Q: What is the target, and where does the binder sit?

A: It is a WYL domain-containing protein from Alphaproteobacteria. A 94-residue minibinder sits along one of its strands and reaches the neighbouring loop and helix. All structures and binding effects here are computed, not measured.

Q: The target's sequence is: MEELICKAIQRRTRISFMYKGVRREVEPHLLGYDFRGKLTLSAWQLQGNSEEGFRNFHISEIAGIARGLIGFPRPRPGYNPNDQTIPQVVCRLGLHQVT

The starting binder is: SKKIAEIDVVQNDKNGNYIEMELSLFKDGDNYSSEWKVTAKNLSSTEAVNEFAEMAKDRIKEIKEVLGLSDEVFEELLKQLDDIVKKLLKEVNN

How do they meet?

A: The binder's first strand pairs backbone to backbone with the target, Asp8 with target Arg67 and Val10 with target Ile65. Binder Glu6, Asp8 and Glu22 form salt bridges with a basic patch made of target Lys7, Arg11 and Arg67. The binder's first helix covers target Gly64, Ala66, Leu69 and Ile70.

Q: Say what the binder mutation V66W does to the interaction.

A: It is predicted to loosen it. Val66, in the binder's first helix, rests on target Leu69. Tryptophan keeps that contact and adds target Ile70, so the contacts do not explain the loss. The starting design remains the incumbent, the best so far.

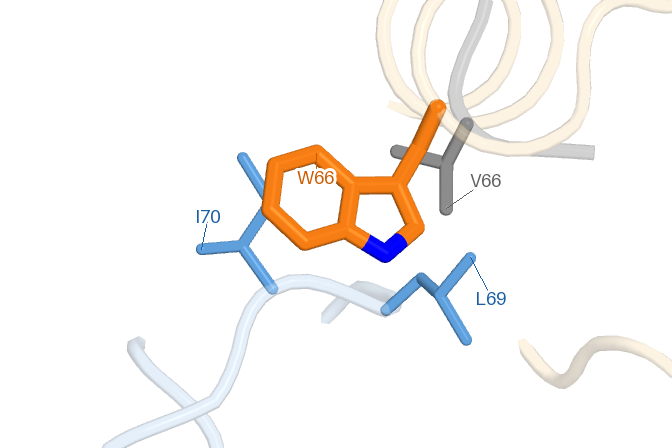
V66W beside target Leu69 and Ile70, with the old side chain gray, the new one orange and target residues blue. Each close-up shows one of several predicted models, with close polar atoms joined by dashes; a bond that most other predictions lack is treated as absent in the text.

Q: Would E62Q tighten or loosen the grip?

A: Neither, by prediction. On the same helix, Glu62 hydrogen-bonds to the backbone of target Leu69 and lies against Ile70. Glutamine does both and also bonds to Ile70's backbone, suggesting the charge is dispensable. The incumbent stays.

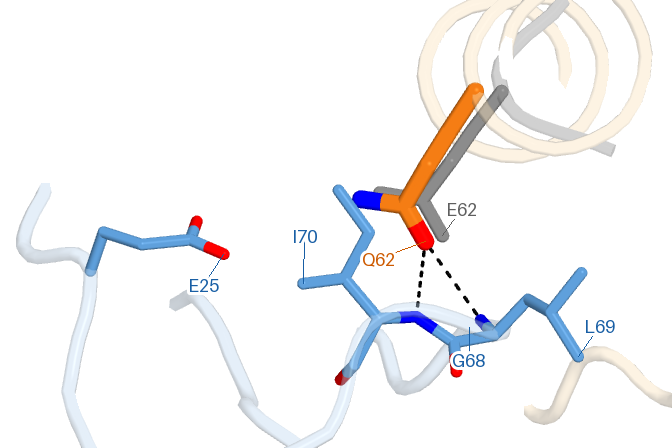
E62Q with target Glu25, Gly68, Leu69 and Ile70.

Q: What happens to affinity when M55L and E62I are introduced together?

A: Predicted affinity falls. Binder Leu55 still meets target Gly64, as methionine did. Binder Ile62 touches target Ile70, but its nonpolar side chain cannot hydrogen-bond to Leu69. That may be the cost, though neither mutation is isolated.

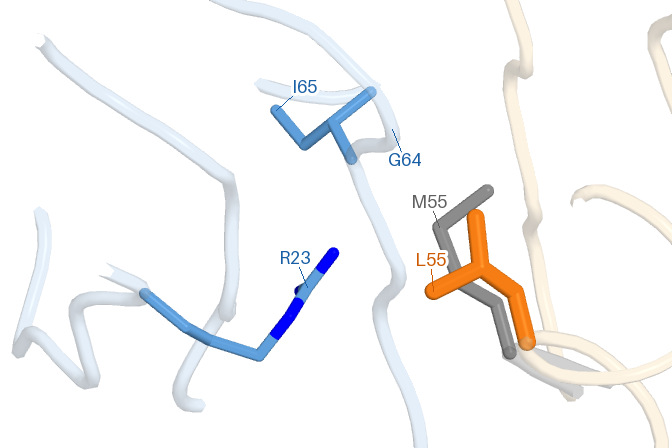
M55L with target Arg23, Gly64 and Ile65.

Q: Were the binder to carry D8S, how would it fare against the incumbent?

A: It is expected to fare far worse. Asp8 nestles against target Leu4, Lys7 and Arg67, forming salt bridges with the latter two. Serine keeps only the Leu4 contact and backbone pairing, and binder Glu6 loses its bridge to target Arg11. Negative charge appears important here.

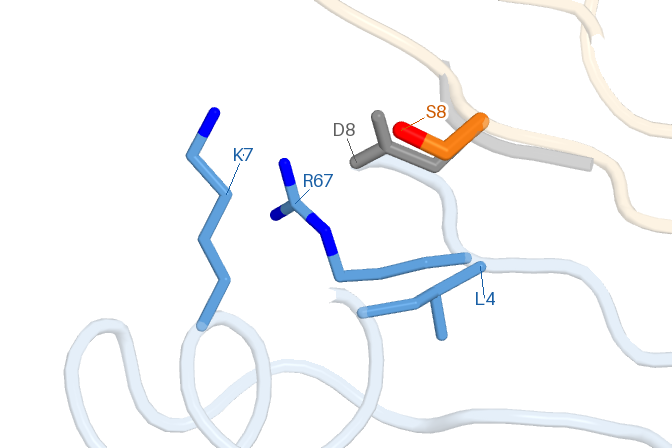
D8S with target Leu4, Lys7 and Arg67.

Q: Characterise the effect of D8W on binding.

A: Very unfavourable: modelled binding suffers badly. Tryptophan cannot be placed reliably, so its contacts are unknown. Like serine, it lacks the charge behind aspartate's salt bridges.

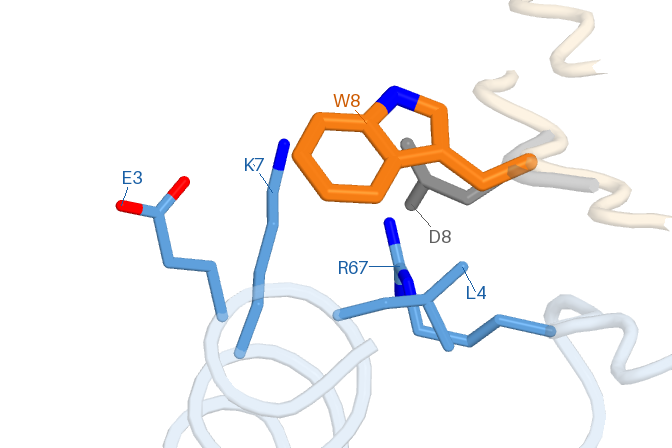
D8W with target Glu3, Leu4, Lys7 and Arg67.

Q: Is M55A an upgrade?

A: No, a large predicted downgrade. Met55 reaches from the binder's helix to target Gly64, whereas alanine makes no lasting contact. Glycine has no side chain to offer, so the binder probably must supply the reach.

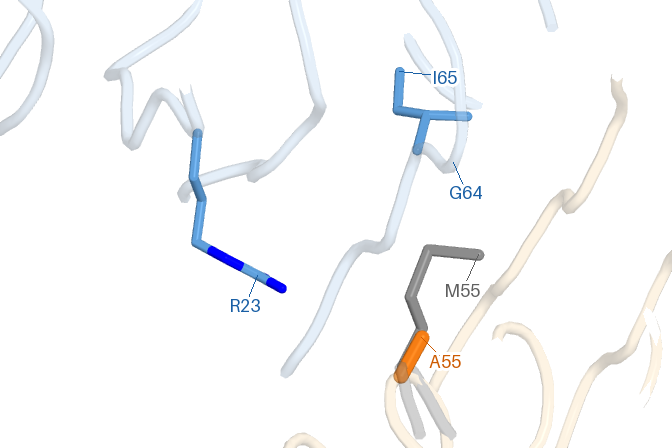
M55A with target Arg23, Gly64 and Ile65.

Q: Say what V10I does to the interaction.

A: It tightens the modelled interaction. Isoleucine keeps valine's backbone bond and packing with target Ile65, and also reaches target Met1 and Leu4. Its extra carbon plausibly fills this hydrophobic spot better. Binder Asn12 also gains a hydrogen bond to the backbone of target Gly64. This variant becomes the incumbent.

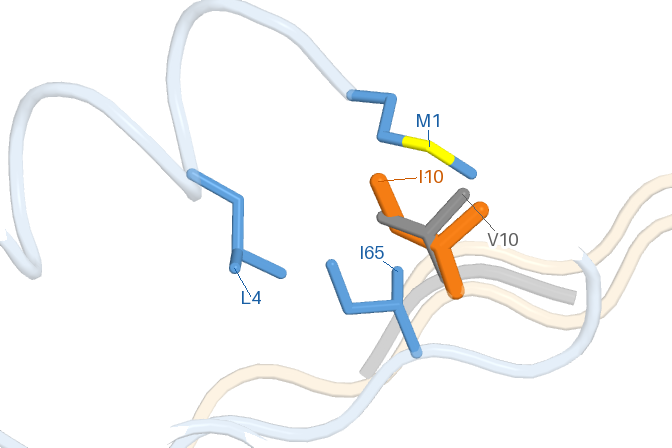
V10I with target Met1, Leu4 and Ile65.

Q: Would I10L with E22Y tighten or loosen the grip?

A: Loosen it greatly, by prediction. Leucine retains target Met1 and Ile65 but loses Leu4, and binder Asn12's hydrogen bond goes. On the binder's second strand, tyrosine gives up Glu22's salt bridge to target Lys7 and finds no stable partner. Either mutation could be responsible.

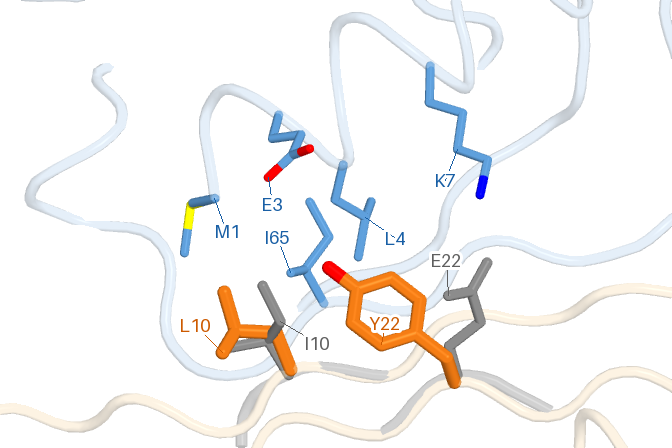
I10L and E22Y with target Met1, Glu3, Leu4, Lys7 and Ile65.

Q: What happens to affinity with N12W?

A: Computed affinity falls sharply. Tryptophan trades the hydrogen bond to target Gly64 for packing against target Met1, Ile62, Ala63 and Gly64. Binder Ile10 loses touch with Met1, so the large ring may be disturbing its neighbour's fit.

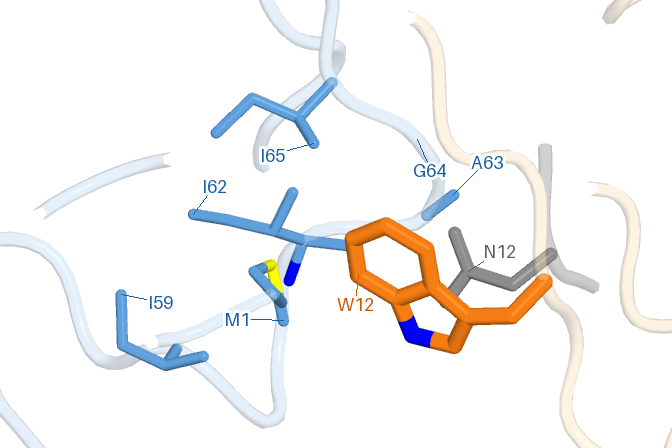
N12W with target Met1, Ile62, Ala63 and Gly64.

Q: How would a binder carrying I10W compare with the incumbent?

A: Far worse, in the prediction. Like leucine, tryptophan keeps target Met1 and Ile65 but misses Leu4, and binder Asn12's hydrogen bond disappears. Shape seems to matter more than bulk here.

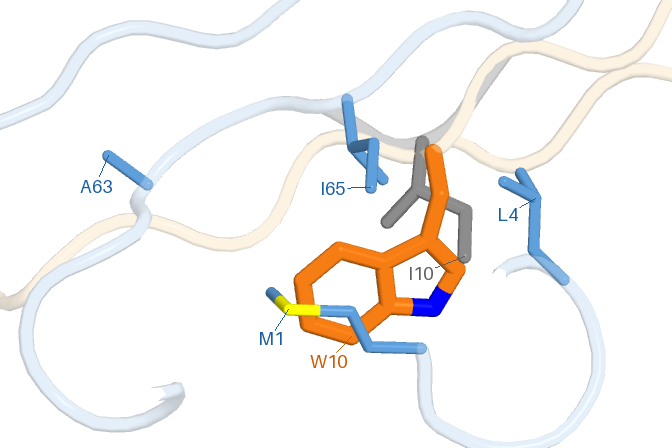
I10W with target Met1, Leu4, Ala63 and Ile65.

Q: Characterise the effect of N12K with M55T.

A: Strongly unfavourable for predicted binding. Lys12 loses asparagine's hydrogen bond and only grazes target Ala63 and Gly64. Thr55 leaves Gly64 and merely brushes target Arg23 and Ala66. That echoes M55A, but this variant cannot separate the two mutations.

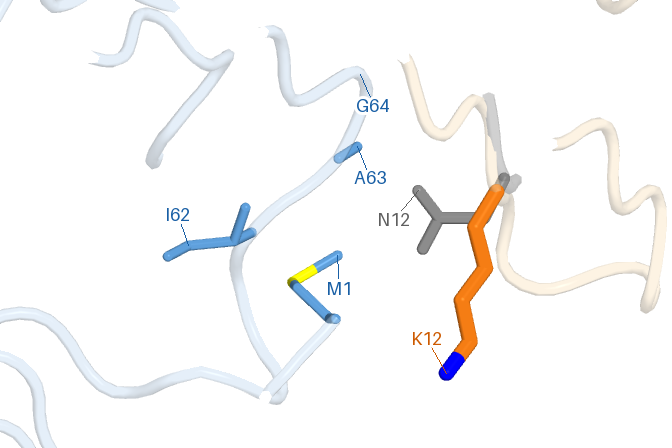
N12K with target Met1, Ile62, Ala63 and Gly64.

Q: Is L67F an upgrade?

A: No, more of a predicted sidegrade. Either side chain leans from the binder's helix onto target Leu69. Binder Ala5 gains contact with Leu69 and Glu6 a hydrogen bond to target Arg67, without evident benefit. The incumbent stays.

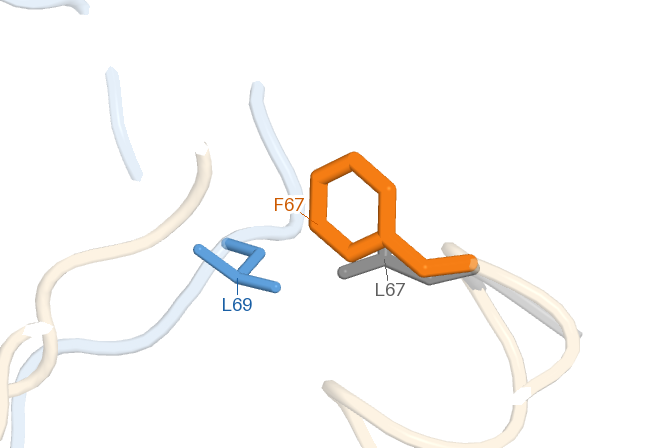
L67F with target Leu69.

Q: Say what Q11L does to the interaction.

A: Nothing notable; the computed interaction holds. Gln11 skims target Gly64, and leucine is similarly peripheral. Binder Ile10 stops packing against target Ile65, while binder Asn12 swaps its Gly64 bond for backbone pairing with target Ala63. The mutation is not kept.

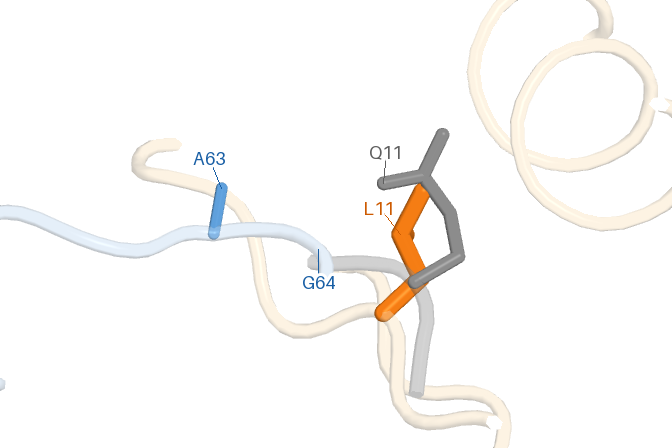
Q11L with target Ala63 and Gly64.

Q: Would I7V with N12K tighten or loosen the grip?

A: Tighten it, by prediction. Ile7 hardly reached target Arg67, whereas valine settles against target Gly68 and Leu69. Lys12 replaces the Gly64 bond with backbone pairing to target Ala63, which does not require lysine's side chain. Binder Ala5 picks up Leu69 as Leu67 lets go, Glu6 gains a hydrogen bond to target Arg67, and Glu62 meets target Gly68. Neither mutation can take sole credit. Both join V10I in the incumbent.

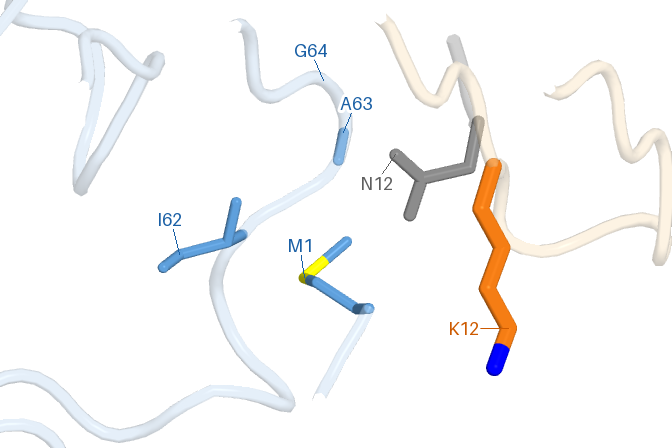
N12K with target Met1, Ile62, Ala63 and Gly64.

Q: What happens to affinity when E76M is introduced?

A: Predicted affinity holds steady. The position is in the binder's second helix, where neither side chain keeps contact with the target. The incumbent is unchanged.

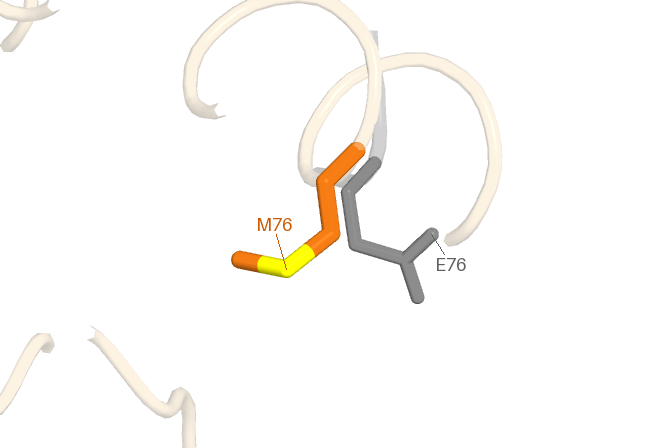
E76M, with no target residue near enough to draw.

Q: Were the binder to carry R59W, how would it fare?

A: It is expected to do far worse than the incumbent. Arg59, in the first helix, hydrogen-bonds to target Ser16 and rests on Ala66. Tryptophan keeps both and spreads onto target Arg67 and Gly68. However, binder Val7 loses its packing and Glu6 its hydrogen bond to Arg67, suggesting that the ring unsettles the binder's strand.

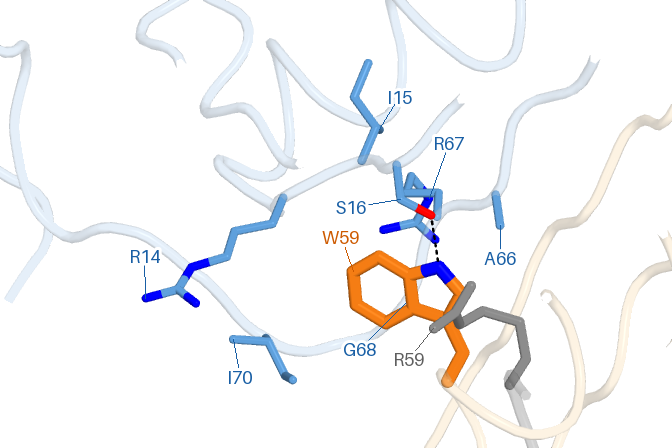
R59W with target Ser16, Ala66, Arg67 and Gly68.

Q: Which design is best overall?

A: The one carrying I7V, V10I and N12K, which has a confidently modelled interface and is predicted to bind better than the start. Its sequence is: SKKIAEVDVIQKDKNGNYIEMELSLFKDGDNYSSEWKVTAKNLSSTEAVNEFAEMAKDRIKEIKEVLGLSDEVFEELLKQLDDIVKKLLKEVNN

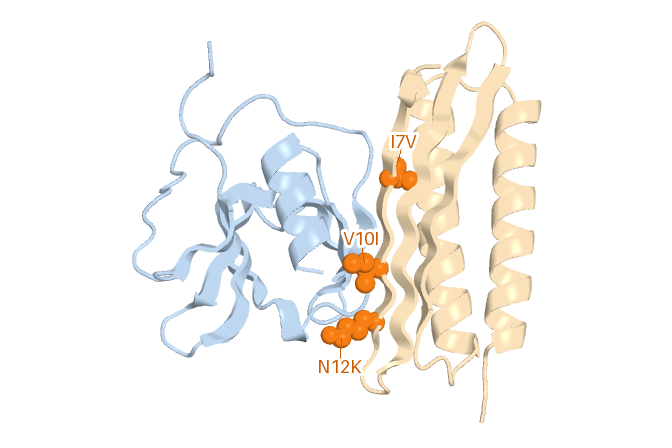
The final complex, with the target pale blue, the binder pale orange and side chains that differ from the start as orange spheres.

Q: What does this target want from a binder?

A: The predictions favour a strand that pairs through binder positions 8, 10 and 12 with target Arg67, Ile65 and Ala63. They favour Asp8 facing the basic patch, alongside Glu6 and Glu22, and Ile10 reaching target Met1 and Leu4. Val7 and Lys12 are supported only as a pair.

On the binder's helix, they favour the long Met55 over target Gly64, Arg59 by target Ser16, and a hydrogen-bonding glutamate or glutamine at 62, with modest hydrophobic side chains around target Leu69. They argue against removing the charge at 8, shortening 55, or putting tryptophan at 8, 10, 12, 59 or 66, even where it touches more of the target.